# Mutating a minibinder against a thioredoxin-dependent peroxiredoxin

The target is a thioredoxin-dependent peroxiredoxin from Actinomycetota.

Target sequence: MSDPGAADRDPVDPADSDLRIGDPAPDFTLPGVDGRNGGSVEVTLSDLRGRPVVVAFYPADDSPVCTAQLSEYTRTIGEFDRLDASVLAISPQSPESHRAFAAAQDGFAFPLLSDEDLAVGRSFGVVGLLDLYRRSTFVIDAAGIVRYAHRYLNAGTGYQSTPDLLTILSQI

Starting binder: SLEKWRKLVKWYKAAQKAMEDLFEEIIKLLEKGGKPSKAELRELRNKYQKFAVNAIEFFELLFEVIKEEEANQ

The two are predicted to dock like this:
Amino acid sequence: MSDPGAADRDPVDPADSDLRIGDPAPDFTLPGVDGRNGGSVEVTLSDLRGRPVVVAFYPADDSPVCTAQLSEYTRTIGEFDRLDASVLAISPQSPESHRAFAAAQDGFAFPLLSDEDLAVGRSFGVVGLLDLYRRSTFVIDAAGIVRYAHRYLNAGTGYQSTPDLLTILSQI
Amino acid sequence: SLEKWRKLVKWYKAAQKAMEDLFEEIIKLLEKGGKPSKAELRELRNKYQKFAVNAIEFFELLFEVIKEEEANQ
């Protein structure tokens, strides 16, 4: 069954349109909230050049796994700071939802950004079935190049731990 | 493990709340009648996303618990 569509699609190769290690990260500007105080923010990825950036695409505010992931990164934010890394968390929910989420968890140490139309998620290849985000983590270097990318199939029951991310950051 | 069973109950309750929030939003729109506004559709989508994700996390954890118990037989 090597036949029909797959072989003939090599010239356009839609599979190679996925964002991969070594590619420039797609730029974006997203509204959101400051996770510490709930204040409104707007973040442009290219404004963070000069520092590595960890981008955590998480599927939904208030879920147990998303809560555990973002709480771990908050508890360990000093380790990311020591490596001069920025942390951004992005989900499809609104800034109002993000504000309530952060308040319920006594704050997060980074911005929570809102990708309500899914455009940024699609550009990073993290939108899956039923337009739900796949839990995904990227590490983008100081020049804006993707150095690490992991996408779960769906929401997942796990996430990339701080130690794993620090190891990646120390090697770029 | 007892810790995983307690976690399963907690994740069920999170999924249950998310389902109730979605249901309340649907009922509110039905009782209002007419065409939902763009803002109302965004809120409906937000609640759908939260329910779907919580449900998936719960079922994935349940599957892990069942497998762990079977392995201990």
């Amino acid at each position: 069954m090597s036949d029909p569509g797959a072989a003939d699609r090599d010239p356009v190769d839609p599979a190679d349109s996925d964002l991969r290690i070594g590619d420039p990260a797609p730029d974006f500007t997203l509204p959101g909230v400051d996770g510490r105080n709930g204040g409104s923010v707007e973040v442009t990825l290219s404004d963070l050049r000069g520092r590595p950036v960890v981008v955590a695409f998480y599927p939904a505010d208030d879920s147990p796994v998303c809560t555990a992931q973002l709480s771990e990164y908050t508890r360990t934010i000093g380790e990311f700071d020591r490596l001069d890394a920025s942390v951004l968390a992005i989900s499809p929910q609104s800034p109002e939802s993000h504000r309530a989420f952060a308040a319920a968890q006594d704050g997060f140490a980074f911005p929570l950004l809102s990708d309500e139309d899914l455009a940024v998620g699609r550009s990073f290849g993290v939108v899956g079935l039923l337009d739900l985000y796949r839990r995904s983590t990227f590490v983008i270097d100081a020049a804006g190049i993707v150095r690490y990318a992991h996408r779960y199939l769906n929401a997942g029951t796990g996430y990339q731990s701080t130690p794993d991310l620090l190891t990646i950051l120390s090697q770029i | 493990s007892l810790e995983k069973w307690r976690k399963l109950v907690k994740w069920y309750k999170a999924a249950q709340k998310a389902m109730e929030d979605l249901f309340e939003e649907i009922i509110k729109l039905l009782e209002k009648g007419g065409k939902p506004s763009k803002a109302e559709l965004r809120e409906l989508r937000n609640k759908y996303q939260k329910f779907a994700v919580n449900a998936i996390e719960f079922f994935e954890l349940l599957f892990e618990v069942i497998k762990e118990e079977e392995a201990n037989q």

All structures and binding effects here are predictions from computer-generated models of the interface, not measurements.

## Mutant 1

Problem. The binder's Trp11, on its first helix, rests against the target's Pro64, Val65 and Thr157. What happens with phenylalanine in its place?

Solution. The mutation is predicted to be neutral, so the starting design remains the current lead. Phe11 loses Thr157 but keeps Pro64 and Val65, suggesting that a single ring covers this hydrophobic patch adequately.

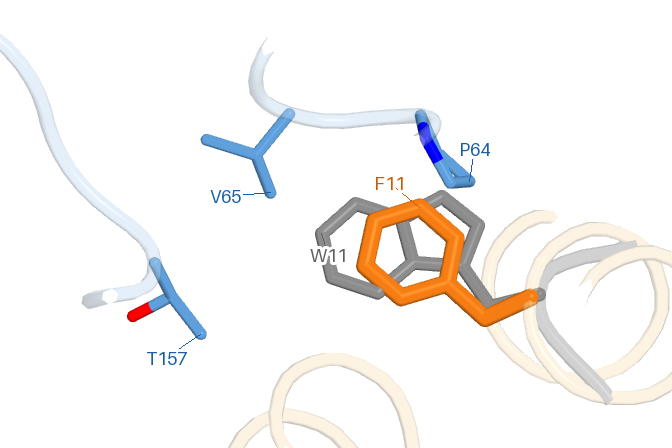
Phenylalanine in place of Trp11 near target Pro64, Val65 and Thr157, with the old side chain gray, the new one orange and target residues blue. Dashes in these pictures mark polar contacts in a single prediction; a bond that most other predictions lack is treated as absent in the text.

## Mutant 2

Problem. The binder's second helix takes arginine in place of Asn46, valine in place of Lys50, isoleucine in place of Leu61 and aspartate in place of Glu64. On the target, Asn46 touches Gln93, Lys50 forms a salt bridge with Asp62 and a hydrogen bond with Ser97, Leu61 grazes Thr157, and Glu64 hydrogen-bonds to it. How does the mutant fare?

Solution. It ranks far lower, and no reliable bound structure emerges. Valine cannot reproduce lysine's polar contacts, a plausible cost, but the four effects cannot be separated.

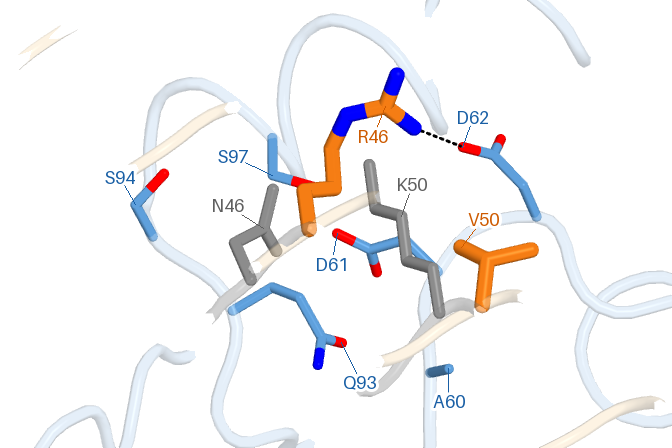
Valine in place of Lys50 and arginine in place of Asn46, with target Asp62, Gln93 and Ser97.

## Mutant 3

Problem. The binder receives valine in place of Ala14, tryptophan in place of Arg42, glutamate in place of Val53 and lysine in place of Glu57. Ala14 meets the target's Pro64, Arg42 brushes Glu116, and Val53 lies against Pro59 and Ala60. Glu57 hydrogen-bonds to the target's Ser63 and Val65 backbone, packs against Val65 and pairs with Arg135. What is the effect?

Solution. The mutant is a far poorer predicted binder, and its placement is uncertain. Possible causes include a charge pressed against a nonpolar patch at position 53 and repulsion between Lys57 and the target's Arg135.

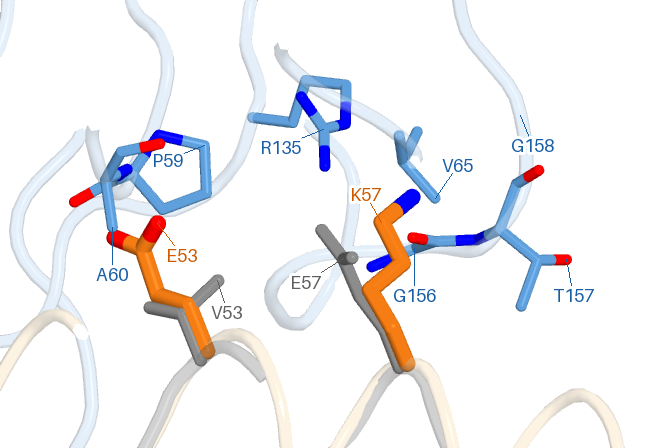
Glutamate in place of Val53 and lysine in place of Glu57, overlaid on the current lead's pose near target Pro59, Ala60, Val65 and Arg135.

## Mutant 4

Problem. What follows from glycine in place of the binder's Glu57, which contacts the target's Ser63, Val65 and Arg135?

Solution. Predicted binding is far worse. Gly57 makes no lasting contact, and new contacts from the binder's Ile56 and Glu60 to the target's Asn154 do not compensate. Glycine may leave a gap, and its flexibility may also weaken the helix.

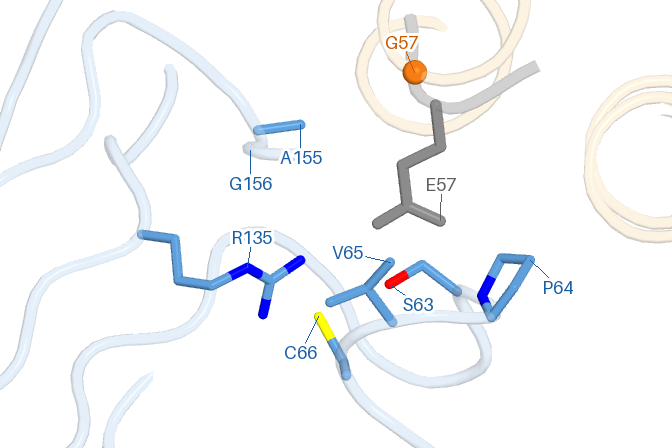
Glycine in place of Glu57, with target Ser63, Val65 and Arg135.

## Mutant 5

Problem. Now the binder has threonine in place of Glu57, the partner of the target's Ser63, Val65 and Arg135. How does it compare with the current lead?

Solution. It ranks about level and is not adopted. Thr57 only skims the target's Val65 and Ala155 to Thr157, while the binder's Arg42 gains a salt bridge with the target's Glu96. Glutamate's polar network appears dispensable, so glycine's penalty more likely reflects helix flexibility or having no side chain at all.

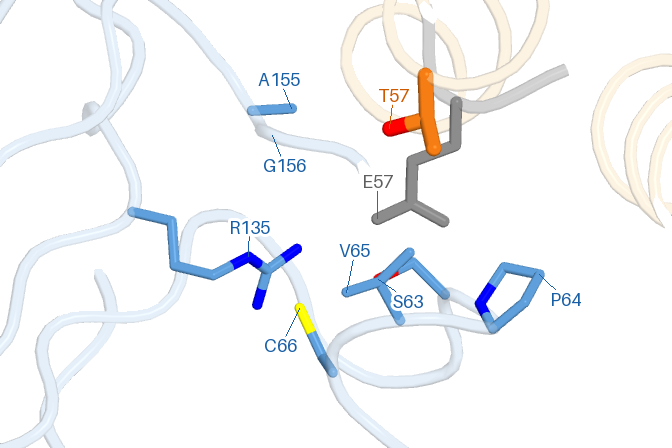
Threonine in place of Glu57, with target Ser63, Val65, Arg135 and Ala155.

## Mutant 6

Problem. The binder's Asn54 sits against the target's Ser63. What does aspartate in its place do?

Solution. The mutation is predicted to be strongly deleterious. Asp54 hardly reaches the target's Ser63 and Pro64, and the binder's Lys50 loses its bonds to Asp62 and Ser97. Because aspartate and asparagine are similar in size, the likely cause is the negative charge added near the target's Asp62.

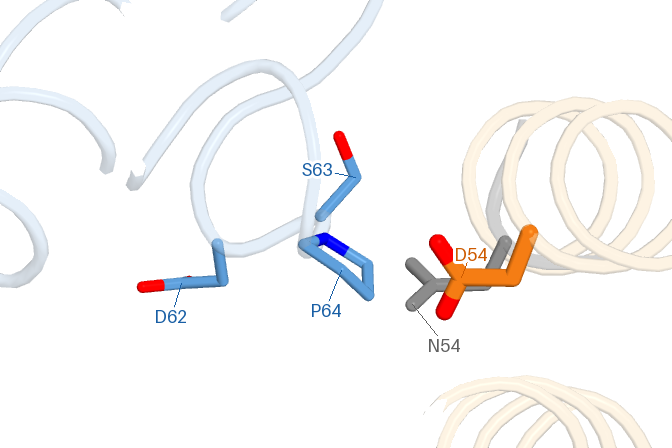
Aspartate in place of Asn54, with target Asp62, Ser63 and Pro64.

## Mutant 7

Problem. The binder's Leu61 makes only glancing contact with the target's Thr157. Does methionine in its place matter?

Solution. The mutant is predicted to bind about equally well, leaving the current lead unchanged. Met61 does pack against Thr157, but this peripheral contact seems to add little.

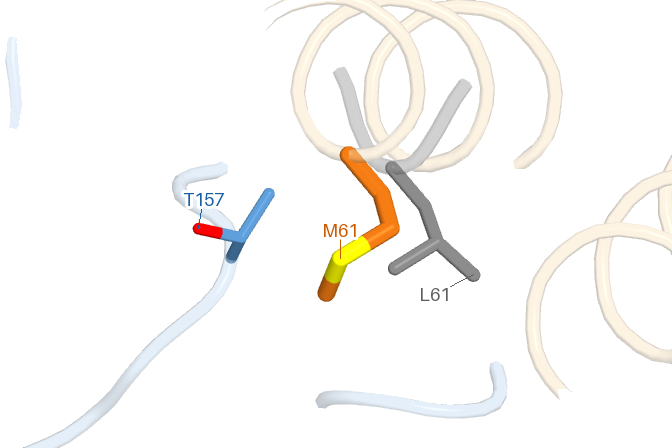
Methionine in place of Leu61, with target Thr157.

## Mutant 8

Problem. How does the binder respond to glutamine in place of Glu57, which bonds to the target's Ser63, Val65 backbone and Arg135?

Solution. The predicted effect is neutral, and glutamate stays. Gln57 leans on the target's Val65 and Ala155 and hydrogen-bonds to the Gly156 backbone. As with threonine, an uncharged side chain apparently serves without the salt bridge.

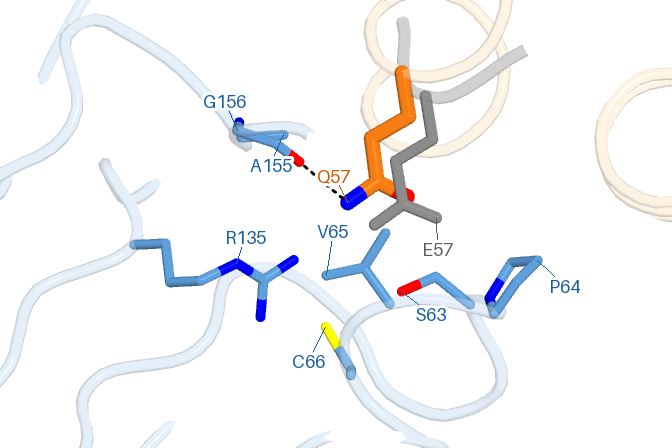
Glutamine in place of Glu57, with target Val65, Arg135, Ala155 and Gly156.

## Mutant 9

Problem. The binder carries glutamate in place of Ala14, tryptophan in place of Tyr48, glutamine in place of Glu60 and asparagine in place of Leu61. On the target, Ala14 touches Pro64, and Tyr48 lies on Leu132 and hydrogen-bonds to the Leu130 backbone. Glu60 bonds to the Gly156 and Thr157 backbone, and Leu61 grazes Thr157. Where does this mutant rank?

Solution. It ranks lower. Trp48 packs against Leu130 but loses both tyrosine contacts. Gln60 bonds to Asn154 and Gly156, Glu14 and Asn61 keep their predecessors' neighbors, and the binder's Glu64 loses its bond to Thr157. The lost hydrogen bonds may contribute, though no mutation is tested alone.

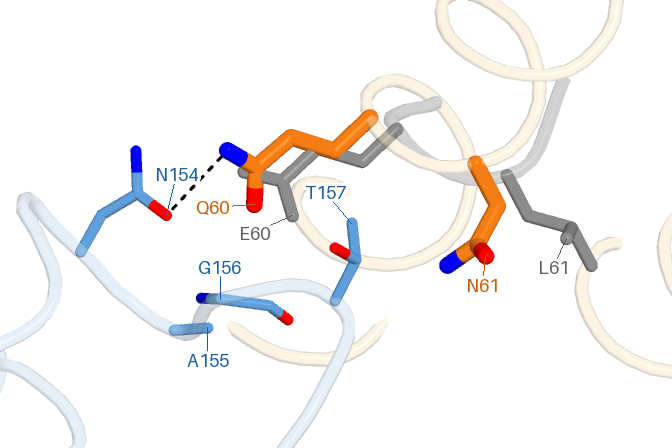
Glutamine in place of Glu60 and asparagine in place of Leu61, with target Asn154 to Thr157.

## Mutant 10

Problem. The binder gets arginine in place of both Tyr48 and Lys50, lysine in place of Glu57 and aspartate in place of Glu60. In order, the original residues engage the target's Leu130 and Leu132; Asp62 and Ser97; Ser63, Val65 and Arg135; and Gly156 and Thr157. What results?

Solution. The mutant is predicted to bind far worse, with no dependable docking arrangement. It shares Lys57 with mutant 3, which fits repulsion from the target's Arg135, although each has three other mutations.

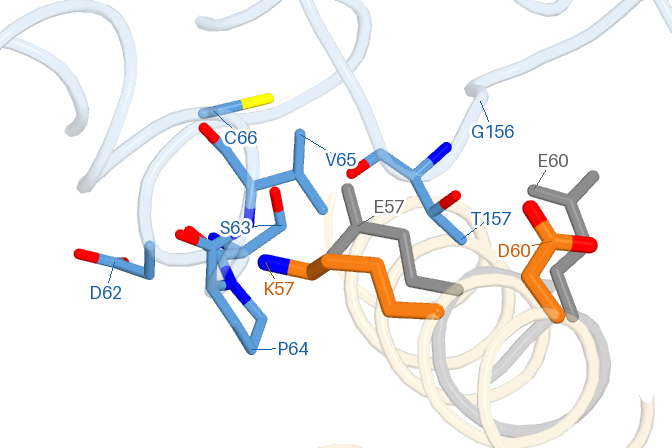
Aspartate in place of Glu60 and lysine in place of Glu57, overlaid on the current lead's pose near target Ser63, Val65, Gly156 and Thr157.

## Mutant 11

Problem. The binder has serine in place of Arg42, phenylalanine in place of Arg45, isoleucine in place of Ala52 and serine in place of Leu61. Ala52 nestles against the target's Leu132, while the others lightly touch Glu116, Asp131 and Thr157, respectively. How does predicted binding respond?

Solution. The combination is predicted to be highly deleterious. All four positions keep their neighbors, and although the binder's Glu60 loses its bond to the target's Gly156, the contacts explain little. Isoleucine may crowd Leu132, or removing two arginines may weaken attraction to the acidic surface.

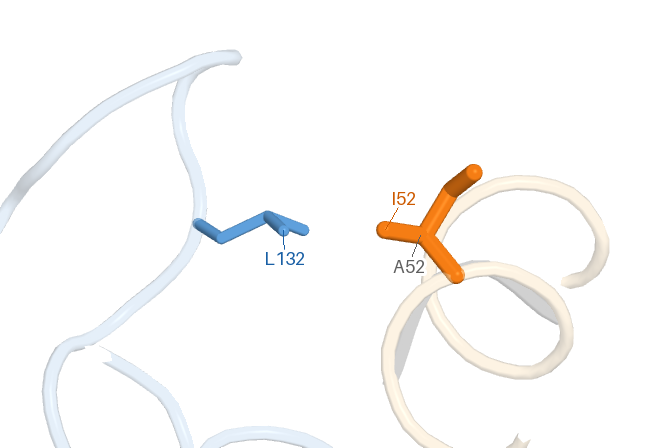
Isoleucine in place of Ala52, with target Leu132.

## Mutant 12

Problem. The binder's Val53 covers the target's Pro59 and Ala60. What comes of threonine in its place?

Solution. The ranking is essentially unchanged, so valine stays. Thr53 makes the same contacts, probably because it shares valine's small, branched shape.

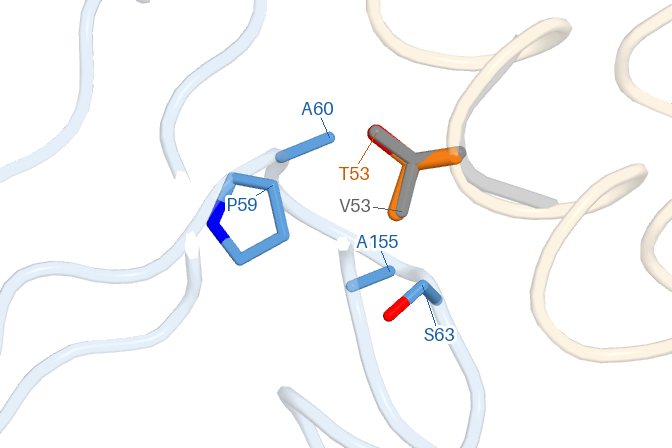
Threonine in place of Val53, with target Pro59 and Ala60.

## Mutant 13

Problem. The binder takes methionine in place of Trp11, leucine in place of Ala14, histidine in place of Arg42 and arginine in place of Ile56. Trp11 contacts the target's Pro64, Val65 and Thr157, and Ala14 contacts Pro64. Arg42 brushes the target's Glu116, and Ile56 brushes Leu132, Asn154 and Ala155. What is the outcome?

Solution. This is a poorer predicted binder. Met11 and Leu14 touch only Pro64, His42 and Arg56 make faint contacts, and the binder's Asn54 leaves the target's Ser63. Losing the aromatic cover on Val65, which phenylalanine preserves, is one possible cause among several.

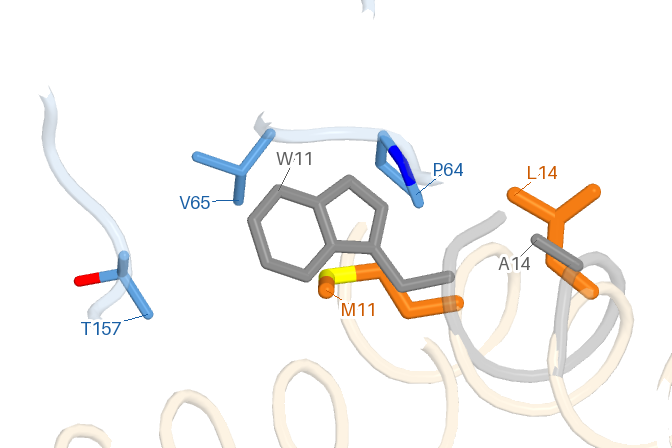
Methionine in place of Trp11 and leucine in place of Ala14, with target Pro64, Val65 and Thr157.

## Mutant 14

Problem. The binder's Ala14 abuts the target's Pro64. What does serine in its place do?

Solution. The mutation is predicted to be beneficial, and this mutant becomes the current lead. Ser14 still packs against Pro64, and the binder's Arg42 gains a salt bridge with the target's Glu96. That bridge also appears in the neutral mutant 5, so the contacts do not clearly explain the gain. A small polar side chain may simply suit this spot.

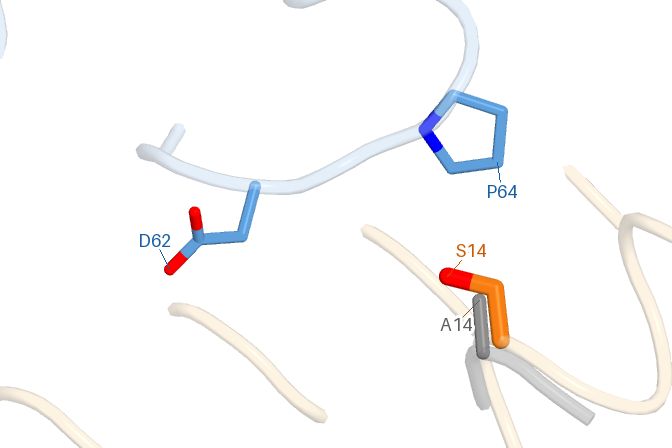
Serine in place of Ala14, with target Asp62 and Pro64.

## Mutant 15

Problem. The current lead receives lysine in place of Val53, threonine in place of Asn54, tyrosine in place of Ile56 and glutamine in place of Glu60. On the target, Val53 covers Pro59 and Ala60, Asn54 meets Ser63, Ile56 skims Leu132, Asn154 and Ala155, and Glu60 bonds to the Gly156 backbone. How does the mutant compare?

Solution. It ranks far lower and cannot be placed on the target with confidence. Like mutant 3, it puts a longer, charged side chain at position 53, which may fit poorly, but the other mutations could also be responsible.

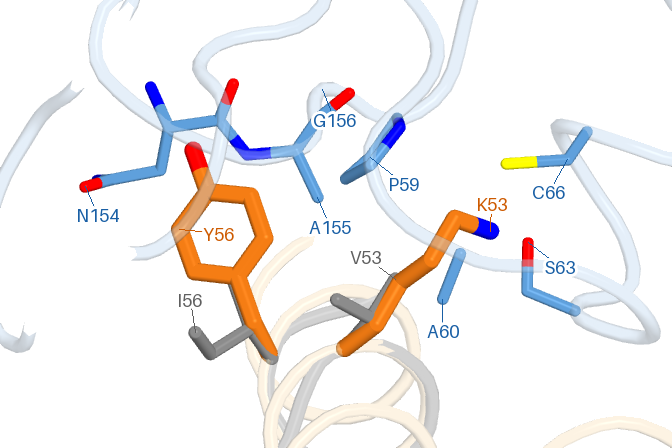
Lysine in place of Val53 and tyrosine in place of Ile56, overlaid on the current lead's pose near target Pro59, Ala60, Asn154 and Ala155.

## Mutant 16

Problem. The current lead takes lysine in place of Arg6, phenylalanine in place of Trp11, glutamine in place of Asn46 and leucine in place of Phe63. Arg6 and Phe63 have no persistent target contacts. Trp11 rests on the target's Pro64, Val65 and Thr157, while Asn46 touches Gln93 and bonds to the Ser94 backbone. What happens?

Solution. The mutant is a better predicted binder and becomes the current lead, carrying all four mutations forward. Gln46 keeps asparagine's contacts and adds a hydrogen bond to the target's Pro92 backbone. Phe11 retains Pro64 and Val65, Lys6 and Leu63 remain out of contact, and the binder's Glu60 shifts its backbone bond from Gly156 to Thr157. Glutamine's longer reach is a plausible benefit, but it is never tested alone.

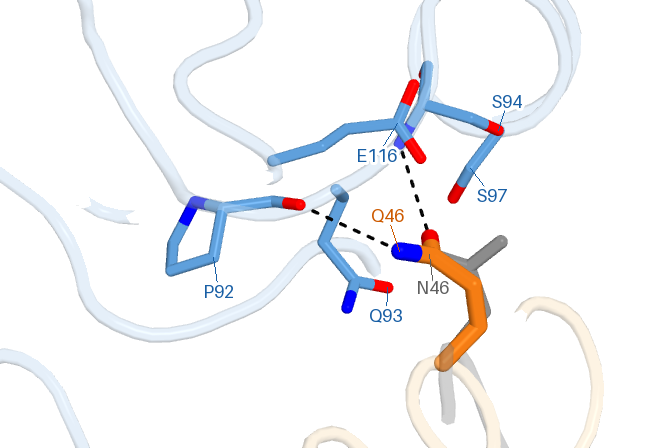
Glutamine in place of Asn46, with target Pro92, Gln93 and Ser94.

## Mutant 17

Problem. In the current lead, Leu61 still grazes the target's Thr157. What does methionine in its place do in this setting?

Solution. The mutation is predicted to be neutral and is not kept. Met61 makes only slight contact with Thr157, and a new salt bridge between the binder's Arg45 and the target's Asp131 brings no evident gain. Again, leucine and methionine seem interchangeable at this edge.

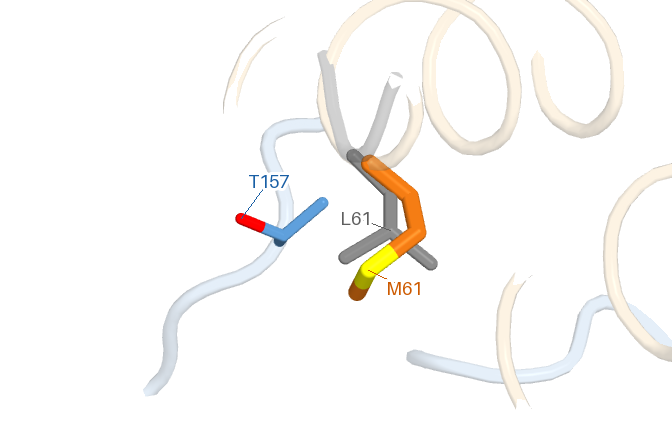
Methionine in place of Leu61, with target Thr157.

## What the target wants from a binder

The best design overall is mutant 16, which has a confidently modelled interface and is predicted to bind far better than the starting design. It carries Lys6, Phe11, Ser14, Gln46 and Leu63.

Final binder: SLEKWKKLVKFYKSAQKAMEDLFEEIIKLLEKGGKPSKAELRELRQKYQKFAVNAIEFFELLLEVIKEEEANQ

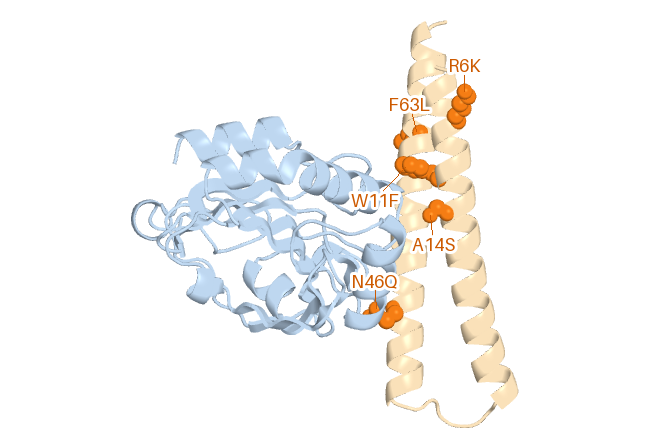
The whole final complex, with the target pale blue, the binder pale orange and the side chains that differ from the start as orange spheres.

On the binder's first helix, the predictions favor an aromatic ring at position 11 over the target's Pro64 and Val65, and serine at 14 beside Pro64. Serine is the only mutation predicted to help on its own.

The second helix carries most of the interface. The favored design pairs Arg42 with the target's Glu96 and Glu116, Gln46 and Gln49 with the Pro92 to Ser94 loop, and Lys50 with Asp62 and Ser97. Its Tyr48 and Ala52 meet the target's Leu132, while Glu60 and Glu64 hydrogen-bond around Asn154 to Thr157. None of these binder positions is tested individually. Single mutations support valine or threonine at 53, uncharged asparagine at 54, and glutamate, glutamine or threonine at 57.

The predictions most clearly disfavor aspartate at binder position 54 and glycine at 57. With less certainty, since these appear only in combinations, they also argue against a charge at 53, lysine at 57 and removing the positive charge at 50.